# A nanobody against the β-sheet of Enhancer of rudimentary homolog

Enhancer of rudimentary homolog is a small, highly conserved eukaryotic protein. The site in question centres on a stretch of its β-sheet, where aromatic and acidic side chains lie close together, and takes in the neighbouring loops and part of a helix.

The target sequence is: MATPKHTIVLLQETASKSTRTFSDFESVSEAMNGICQLYEQRLKQMNPGMRNITYDISELYAFIDQLGDLCCLVYNGYGAYEPHNKQWVKDRVFAHLKRMAQ

The starting nanobody, 123 residues long, is: QVQLQESGGGLVQPGGSLRLSCAASGFTFSLSSMGWVRQAPGEGREWVSAISSIDGNIYYADSVKGRFTIARDNVKNTLYLLMDSLKSDDTAVYYCARVRWWYTDKPSTADYWGQGTQVTVSS

Predicted starting complex, target first:
């Protein structure tokens, strides 16, 4: 069992700085789920009649790519946070979705 | 597994005071941003106040600034809302909530909240 690491997600949804948002999670896995849920909430807003949200991973990757900015800060256990970029997030989200499909 | 239990609501006269409490379990309270949301009858939910777990920044809605005080006790895993100078407009169900997403200076969404506690301000 991996030790949970406090994870901060910093993102900017568009080019506008007024869309800067953040969240924190008890673990990397919860942070990846949070990012997926953010996209799913956006899909529900665009498709308000849809009961079940489905999407291909490439659609989620496009969502991440189109964000104005995205960074995850992961606690290293020794008083500091390590920053991670969009590509790292894509890899971790893919792994997260694979685990949930099992 | 996440549980949030509000208490301390009641009926008070205008100008009165109440202290709301929220007992939290099922998550690491000290690492979580927490807040209070209220909902008046027939209206949407409104953030009243919140504390960021990251920098300790505190948000208050303009309508409650100077009258309400949010506090947390990370030893007891309890969130508080001290409500003074209550007005009829403060009548609502008050929910303890775990903040999921923030804009830079205010809470945006919550992922969990309790069943709520009724606050009624009436003469």
């Amino acid at each position: 069992m991996a030790t949970p690491k406090h994870t901060i997600v910093l993102l900017q949804e568009t080019a506008s700085k007024s869309t800067r948002t953040f969240s924190d999670f008890e673990s990397v896995s919860e942070a990846m789920n949070g990012i997926c849920q953010l996209y799913e909430q956006r899909l529900k807003q665009m498709n308000p009649g849809m009961r079940n949200i489905t999407y291909d991973i490439s659609e989620l990757y496009a969502f991440i790519d189109q964000l104005g900015d995205l960074c995850c800060l992961v606690y290293n256990g020794y008083g500091a946070y390590e920053p991670h970029n969009k590509q790292w997030v894509k890899d971790r989200v893919f792994a997260h979705l694979k685990r949930m499909a099992q | 597994q996440v549980q949030l239990q509000e208490s301390g609501g009641g009926l008070v006269q205008p100008g009165g005071s109440l202290r709301l409490s929220c007992a939290a379990s099922g998550f690491t309270f000290s690492l979580s941003s927490m807040g209070w949301v209220r909902q008046a009858p027939g209206e949407g939910r409104e953030w009243v106040s919140a504390i960021s777990s990251i920098d300790g920044n505190i948000y208050y809605a303009d309508s409650v600034k100077g009258r309400f005080t949010i506090a947390r006790d990370n030893v007891k895993n309890t969130l508080y809302l001290l409500m003074d100078s209550l007005k009829s407009d403060d009548t609502a169900v008050y929910y303890c909530a775990r903040v999921r997403w923030w804009y830079t200076d205010k809470p945006s969404t919550a992922d969990y909240w309790g069943q709520g506690t009724q606050v009624t301000v009436s003469s």

All structures and binding outcomes here are computed predictions, with nothing measured at the bench. Numbering runs sequentially along each chain and follows no antibody scheme. Residues belong to the binder unless marked as the target's.

In the starting model, CDR1 hydrogen-bonds to target E26 through T28 and rests L31 against target H6. In CDR2, S53 bonds to target D24, while I54 lies over target I8, F22 and D24. CDR3 runs R100, W101, W102 and Y103 along the target strand from T21 to F25. Each round alters the incumbent, the best design so far.

## CDR1 and CDR3 at the flanks of the site

Round 1. With S32R+Y103I, the binder is predicted to grip the target less well. S32 only grazes target D24, while Y103 leans on target T21. The variant cannot be placed reliably, so there are no new contacts to read, and neither change can be blamed alone. The starting design stays.

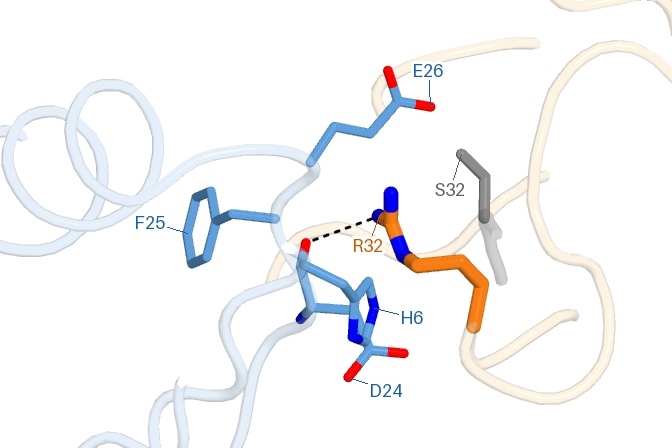
S32R is shown with the old side chain in gray, the new one in orange, and target H6, D24, F25 and E26 in blue. These views use one predicted model apiece and draw its polar contacts as dashes; only those that persist from model to model count as bonds in the text.

Round 2. The L31I variant is predicted to bind more avidly than the incumbent. Leucine lies against target H6, whereas isoleucine, which branches closer to the backbone, settles against target E26. Meanwhile, the hydrogen bonds from T28 to target E26 and from S53 to target D24 disappear, so the contacts do not explain the gain. L31I is carried forward.

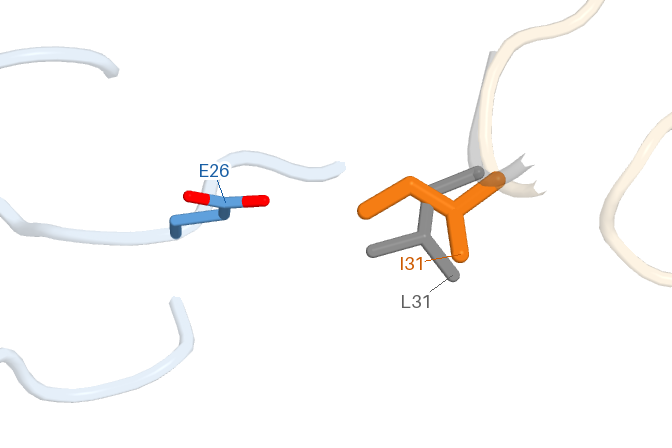
L31I is shown beside target E26, with the old binder laid onto the new pose.

Round 3. The computed effect of I31H+Y103W on binding is a large reduction. In the incumbent, I31 touches target E26 and Y103 covers target T19 and T21; the variant has no dependable docking position. A polar ring at 31 or a bulkier ring at 103 could be a poor fit, but the pair does not tell us which. Both are dropped.

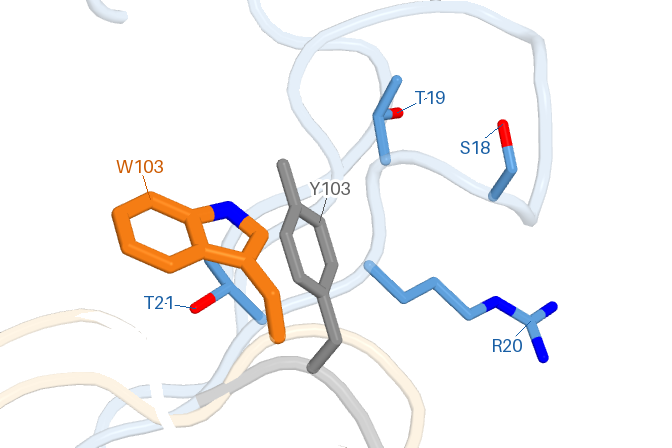
Y103W is shown with target S18, T19, R20 and T21.

## Around target D24

Round 4. For V99G+R100K, the prediction is favorable. Neither valine nor glycine at 99 makes lasting contact with the target. Lysine at 100 keeps arginine's hydrogen bond to the backbone of target D24 and its packing against target F25, but gives up the bonds to target S23.

The binder also shifts, so that T28 regains its hydrogen bonds to target E26 and I31 meets target H6. A more flexible CDR3 base or a slimmer cation might permit this reseating. Both changes enter the incumbent.

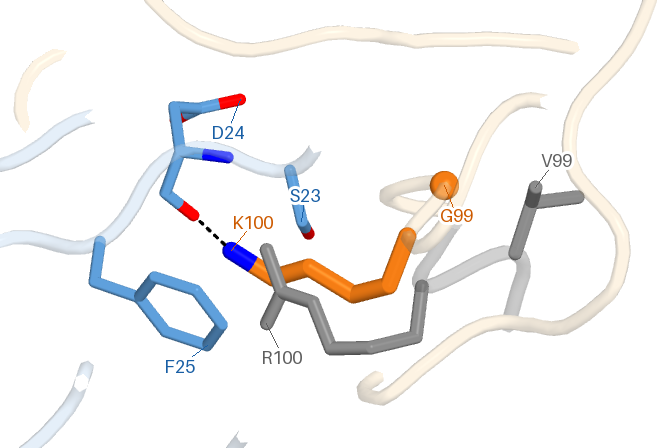
V99G+R100K is shown with target S23, D24 and F25.

Round 5. If you make S32K, predicted binding falls sharply. Serine sits at the fringe of target D24 and E26, so a lysine looks like a natural partner for those acids, yet no convincing complex forms. Perhaps there is too little room for a long side chain, which would also fit the arginine in round 1. S32 stays.

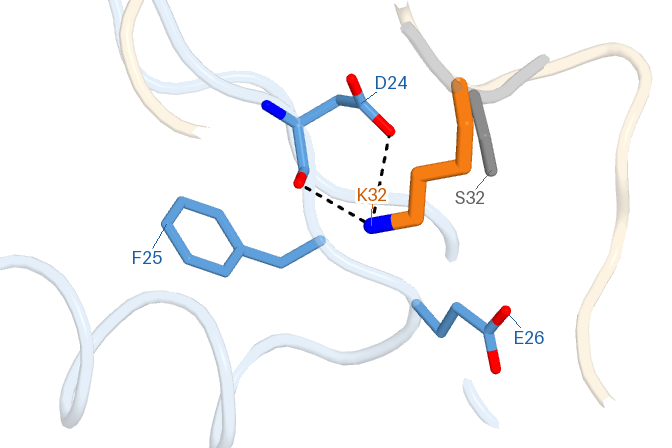
S32K is shown near target D24, F25 and E26.

Round 6. With S33T+I54V, the modelled grip on the target improves. S33 merely brushes target F22 and D24, but T33 hydrogen-bonds to that aspartate through its backbone and its side chain. Valine at 54 preserves the packing against target I8 and F22, and S52 now touches target F22 as well. Threonine's methyl group may steady its hydroxyl in a useful orientation, although this round does not separate the changes. Both are kept.

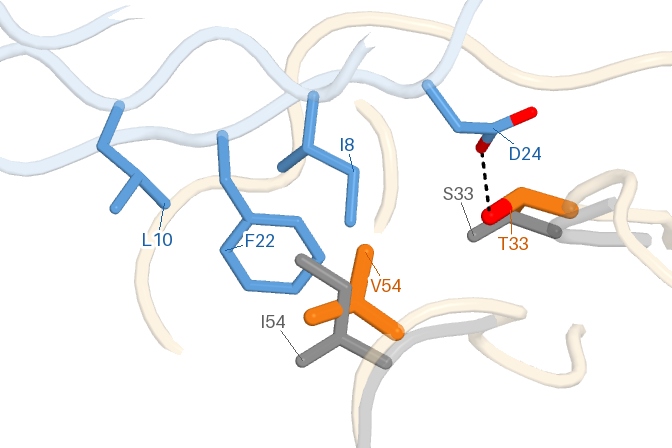
S33T+I54V is shown with target I8, L10, F22 and D24.

## Along the target strand

Round 7. The S32R+Y103L variant is expected to bind far less avidly than the incumbent. By now Y103 hydrogen-bonds to target E13 and R42 while lying across target T19, R20 and T21. A leucine side chain cannot make those bonds, and arginine again puts a long cation where S32 skims target D24. Either could account for the lack of a reliable pose, and neither is retained.

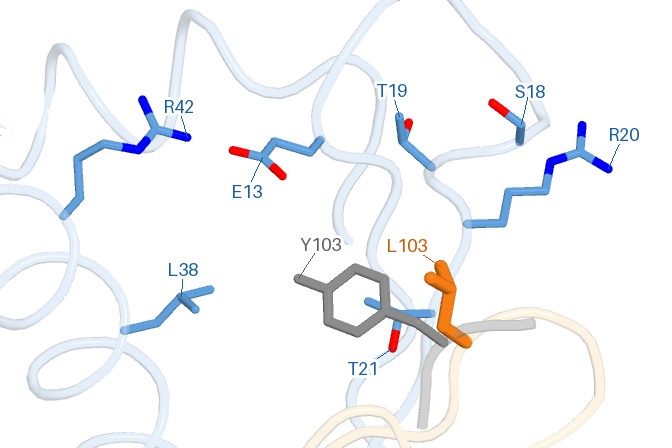
Y103L is shown among target E13, T19, R20, T21 and R42.

Round 8. The predicted effect of I31V+K100E is a steep loss of binding. I31 had been packed against target H6, with a backbone hydrogen bond to it, and K100 had bonded to the backbone of target D24 while resting on target F25. The variant finds no settled placement. Repulsion between glutamate and target D24 is a plausible cause, though the shorter side chain at 31 may contribute. The incumbent stands.

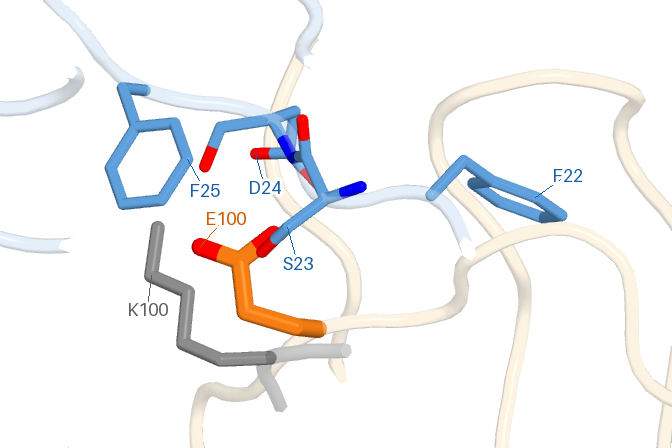
K100E is shown with target F22, S23, D24 and F25, the variant laid onto the earlier design's pose.

Round 9. For T28I, the computed verdict is strongly unfavorable. The backbone at 28 still bonds to target E26, but the side-chain bond goes with the hydroxyl. Farther away, T33 lets go of target D24 and S52 leaves target F22, although W101 gains contact with that ring. Since isoleucine keeps threonine's β-branching, the hydroxyl probably helps hold CDR1 in register. T28 is retained.

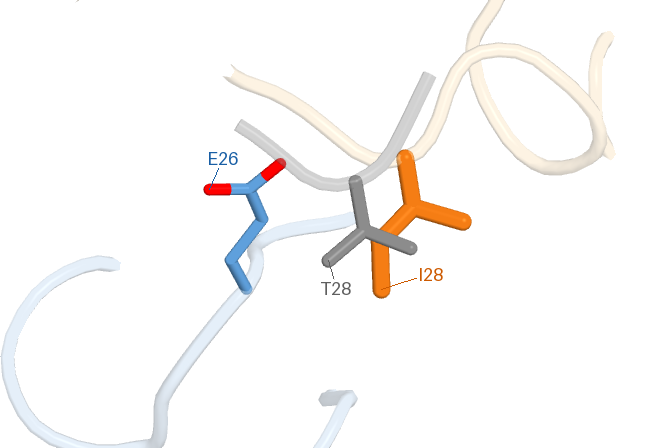
T28I is shown beside target E26.

## The aromatic stretch of CDR3

Round 10. If you make W102T+Y103D, modelled binding drops a long way. W102 packs against target F22, pairs with it backbone to backbone, and makes a further main-chain bond to target T21. Y103 spans target T19 to T21 and reaches target E13 and R42. The changes remove both aromatic surfaces and may bring an acid near target E13, but with no trustworthy pose those explanations remain inferences. The pair is discarded.

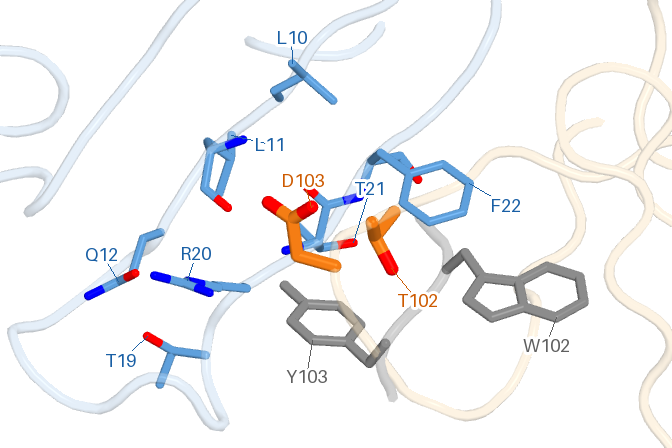
W102T+Y103D is shown near target T19, R20, T21 and F22, the variant laid onto the earlier design's pose.

Round 11. With W102K+T104D, the binder is predicted to hold the target much more weakly. T104 has only glancing contact with target S18 and R20, so suspicion falls on losing the tryptophan against target F22. Lysine could in principle make the same backbone bonds, but the indole may be what keeps them aligned. The variant's placement is uncertain and T104D cannot be excluded as a cause. Neither change is kept.

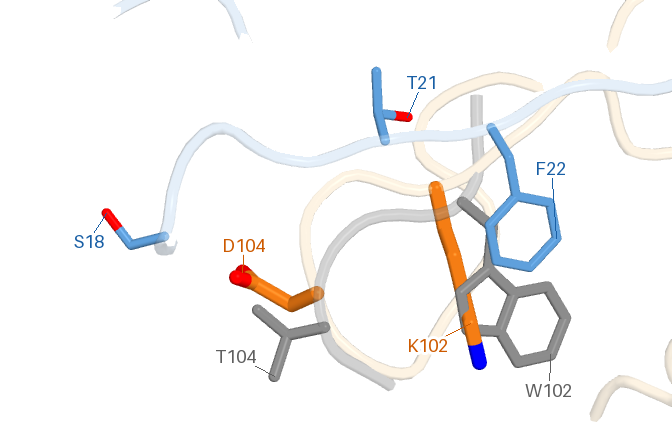
W102K+T104D is shown with target S18, T21 and F22, the variant laid onto the earlier design's pose.

Round 12. The Y103F variant is expected to bind much less avidly than the incumbent. Only the hydroxyl is removed, leaving a ring that could still cover target T19 to T21, yet the model no longer gives a well-defined complex. This is the cleanest indication that the hydrogen bonds to target E13 and R42 matter. Tyrosine stays.

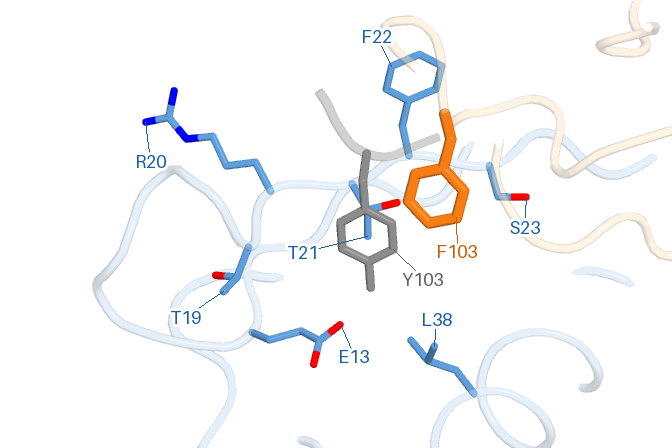
Y103F is shown with target E13, T19, R20, T21 and L38, the variant laid onto the earlier design's pose.

Round 13. The modelled effect of S52I+Y103L on binding is a large reduction. Isoleucine adds bulk where S52 already meets target F22, and leucine removes both the ring and the hydroxyl that reaches target E13 and R42. No reliable new contacts can be read. Given round 12, losing the tyrosine could be enough, so we learn little about position 52. The incumbent is unchanged.

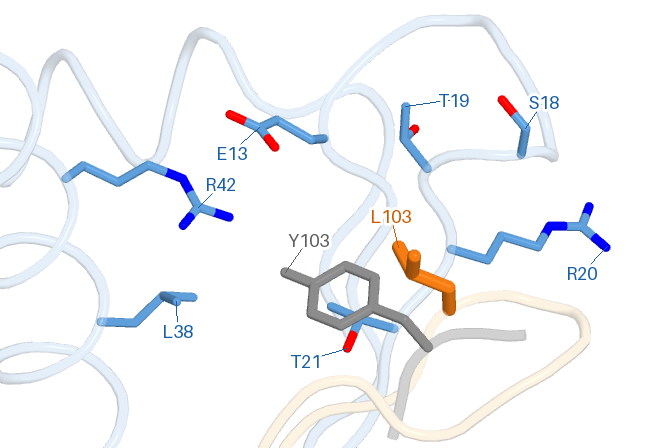
Y103L is shown against target T19, R20 and T21, along with target E13, L38 and R42.

Round 14. For T33S+Y103N, the prediction is unfavorable. Serine keeps the side-chain bond to target D24 but loses the backbone one, and S52 slips off target F22. Asparagine scarcely reaches target R20 and T21, and the bonds to target E13 and R42 are gone. Both changes thin the interface, and neither is adopted. The contacts do not explain why this pair holds a pose and suffers less than Y103F alone.

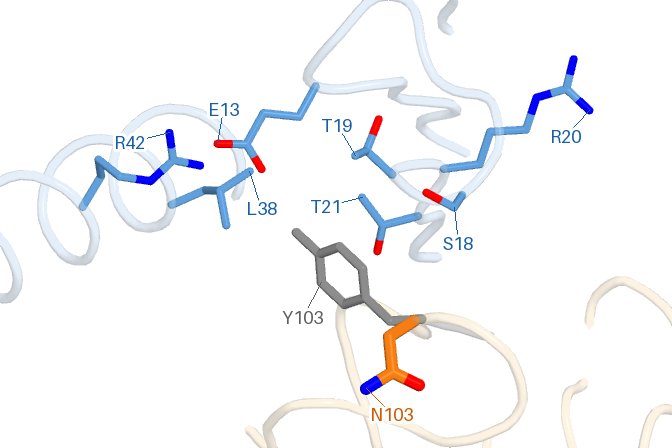
Y103N is shown with target E13, T19, R20, T21 and R42.

## The sheet face around target F22

Round 15. If you make I31L+V54I, predicted binding goes up. Both positions return to their starting residues and keep their current partners: L31 packs against target H6 and bonds to it through the backbone, while I54 covers target I8 and F22. Elsewhere, F27 meets target E26, K100 forms a salt bridge with target D24, and W101 gains contact with target F22 as S52 loses it.

Small differences in hydrophobic shape may seat the loops better. Since isoleucine beat leucine at 31 in round 2, either that preference depends on context or V54I supplies the gain. The pair becomes part of the incumbent.

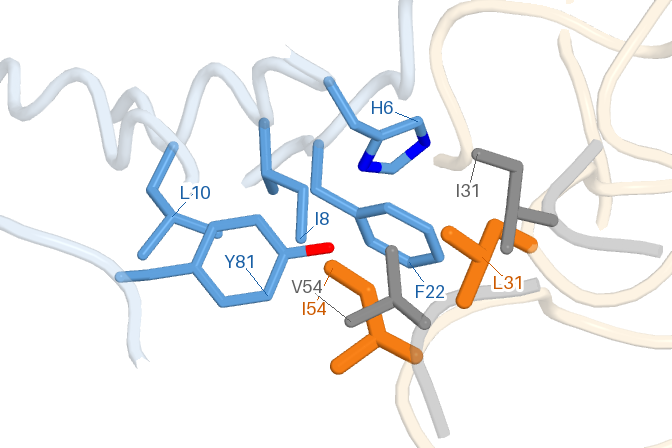
I31L+V54I is shown with target H6, I8, L10, F22 and Y81.

Round 16. With S52N, the computed grip on the target is far weaker. Serine only brushes target F22, and asparagine makes no persistent contact at all. The losses appear in CDR1, where F27 leaves target E26 and T33 loses its hydrogen bonds to target D24. A larger residue at 52 may disturb the neighbouring loop, a reading also compatible with round 13. S52 is kept.

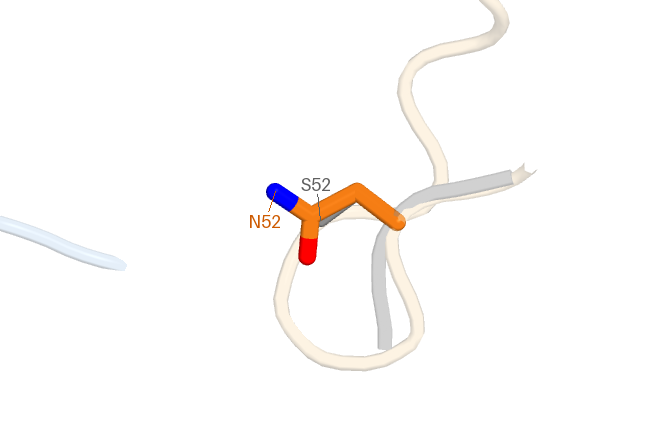
S52N is shown with the old binder laid onto the new pose.

## The interface as a whole

The best design comes from round 15 and differs from the start by S33T+V99G+R100K. It is predicted to bind far better than the starting nanobody, and its interface is modelled with confidence.

Its sequence is: QVQLQESGGGLVQPGGSLRLSCAASGFTFSLSTMGWVRQAPGEGREWVSAISSIDGNIYYADSVKGRFTIARDNVKNTLYLLMDSLKSDDTAVYYCARGKWWYTDKPSTADYWGQGTQVTVSS

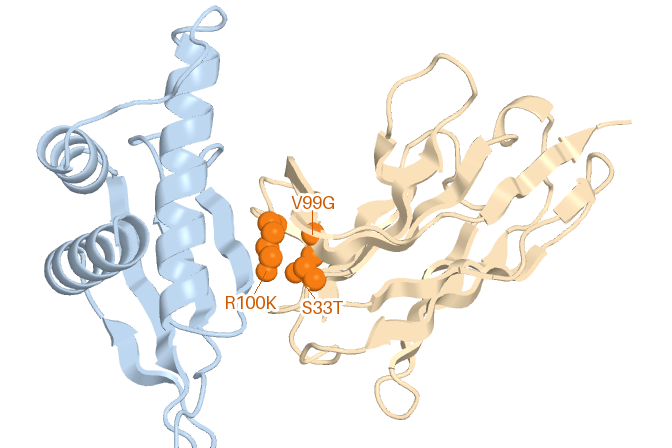
The final complex is shown with the target in pale blue, the binder in pale orange, and the side chains that differ from the start as orange spheres.

The predictions favor an aromatic CDR3 laid along the target strand. W101, never varied here, nestles between sheet and helix against target residues including V9, F25, I35 and L38. W102 combines backbone pairing with packing against target F22. Position 103 does best as tyrosine, with its ring on target T19 and T21 and its hydroxyl reaching target E13 and R42.

Toward the target's acids, they favor well-placed hydrogen-bond donors: T28 for target E26, and T33, S53 and K100 for target D24, with the lysine supported only in combination with G99. Aliphatic side chains at 31 and 54 cover target H6, I8 and F22, with leucine and isoleucine the best pairing in the final setting.

Single changes argue against removing the hydroxyl at 28 or 103, and against replacing the small serines with lysine at 32 or asparagine at 52, however little those serines touch the target. Paired changes warn, less directly, against an acid at 100 and against giving up the tryptophan at 102.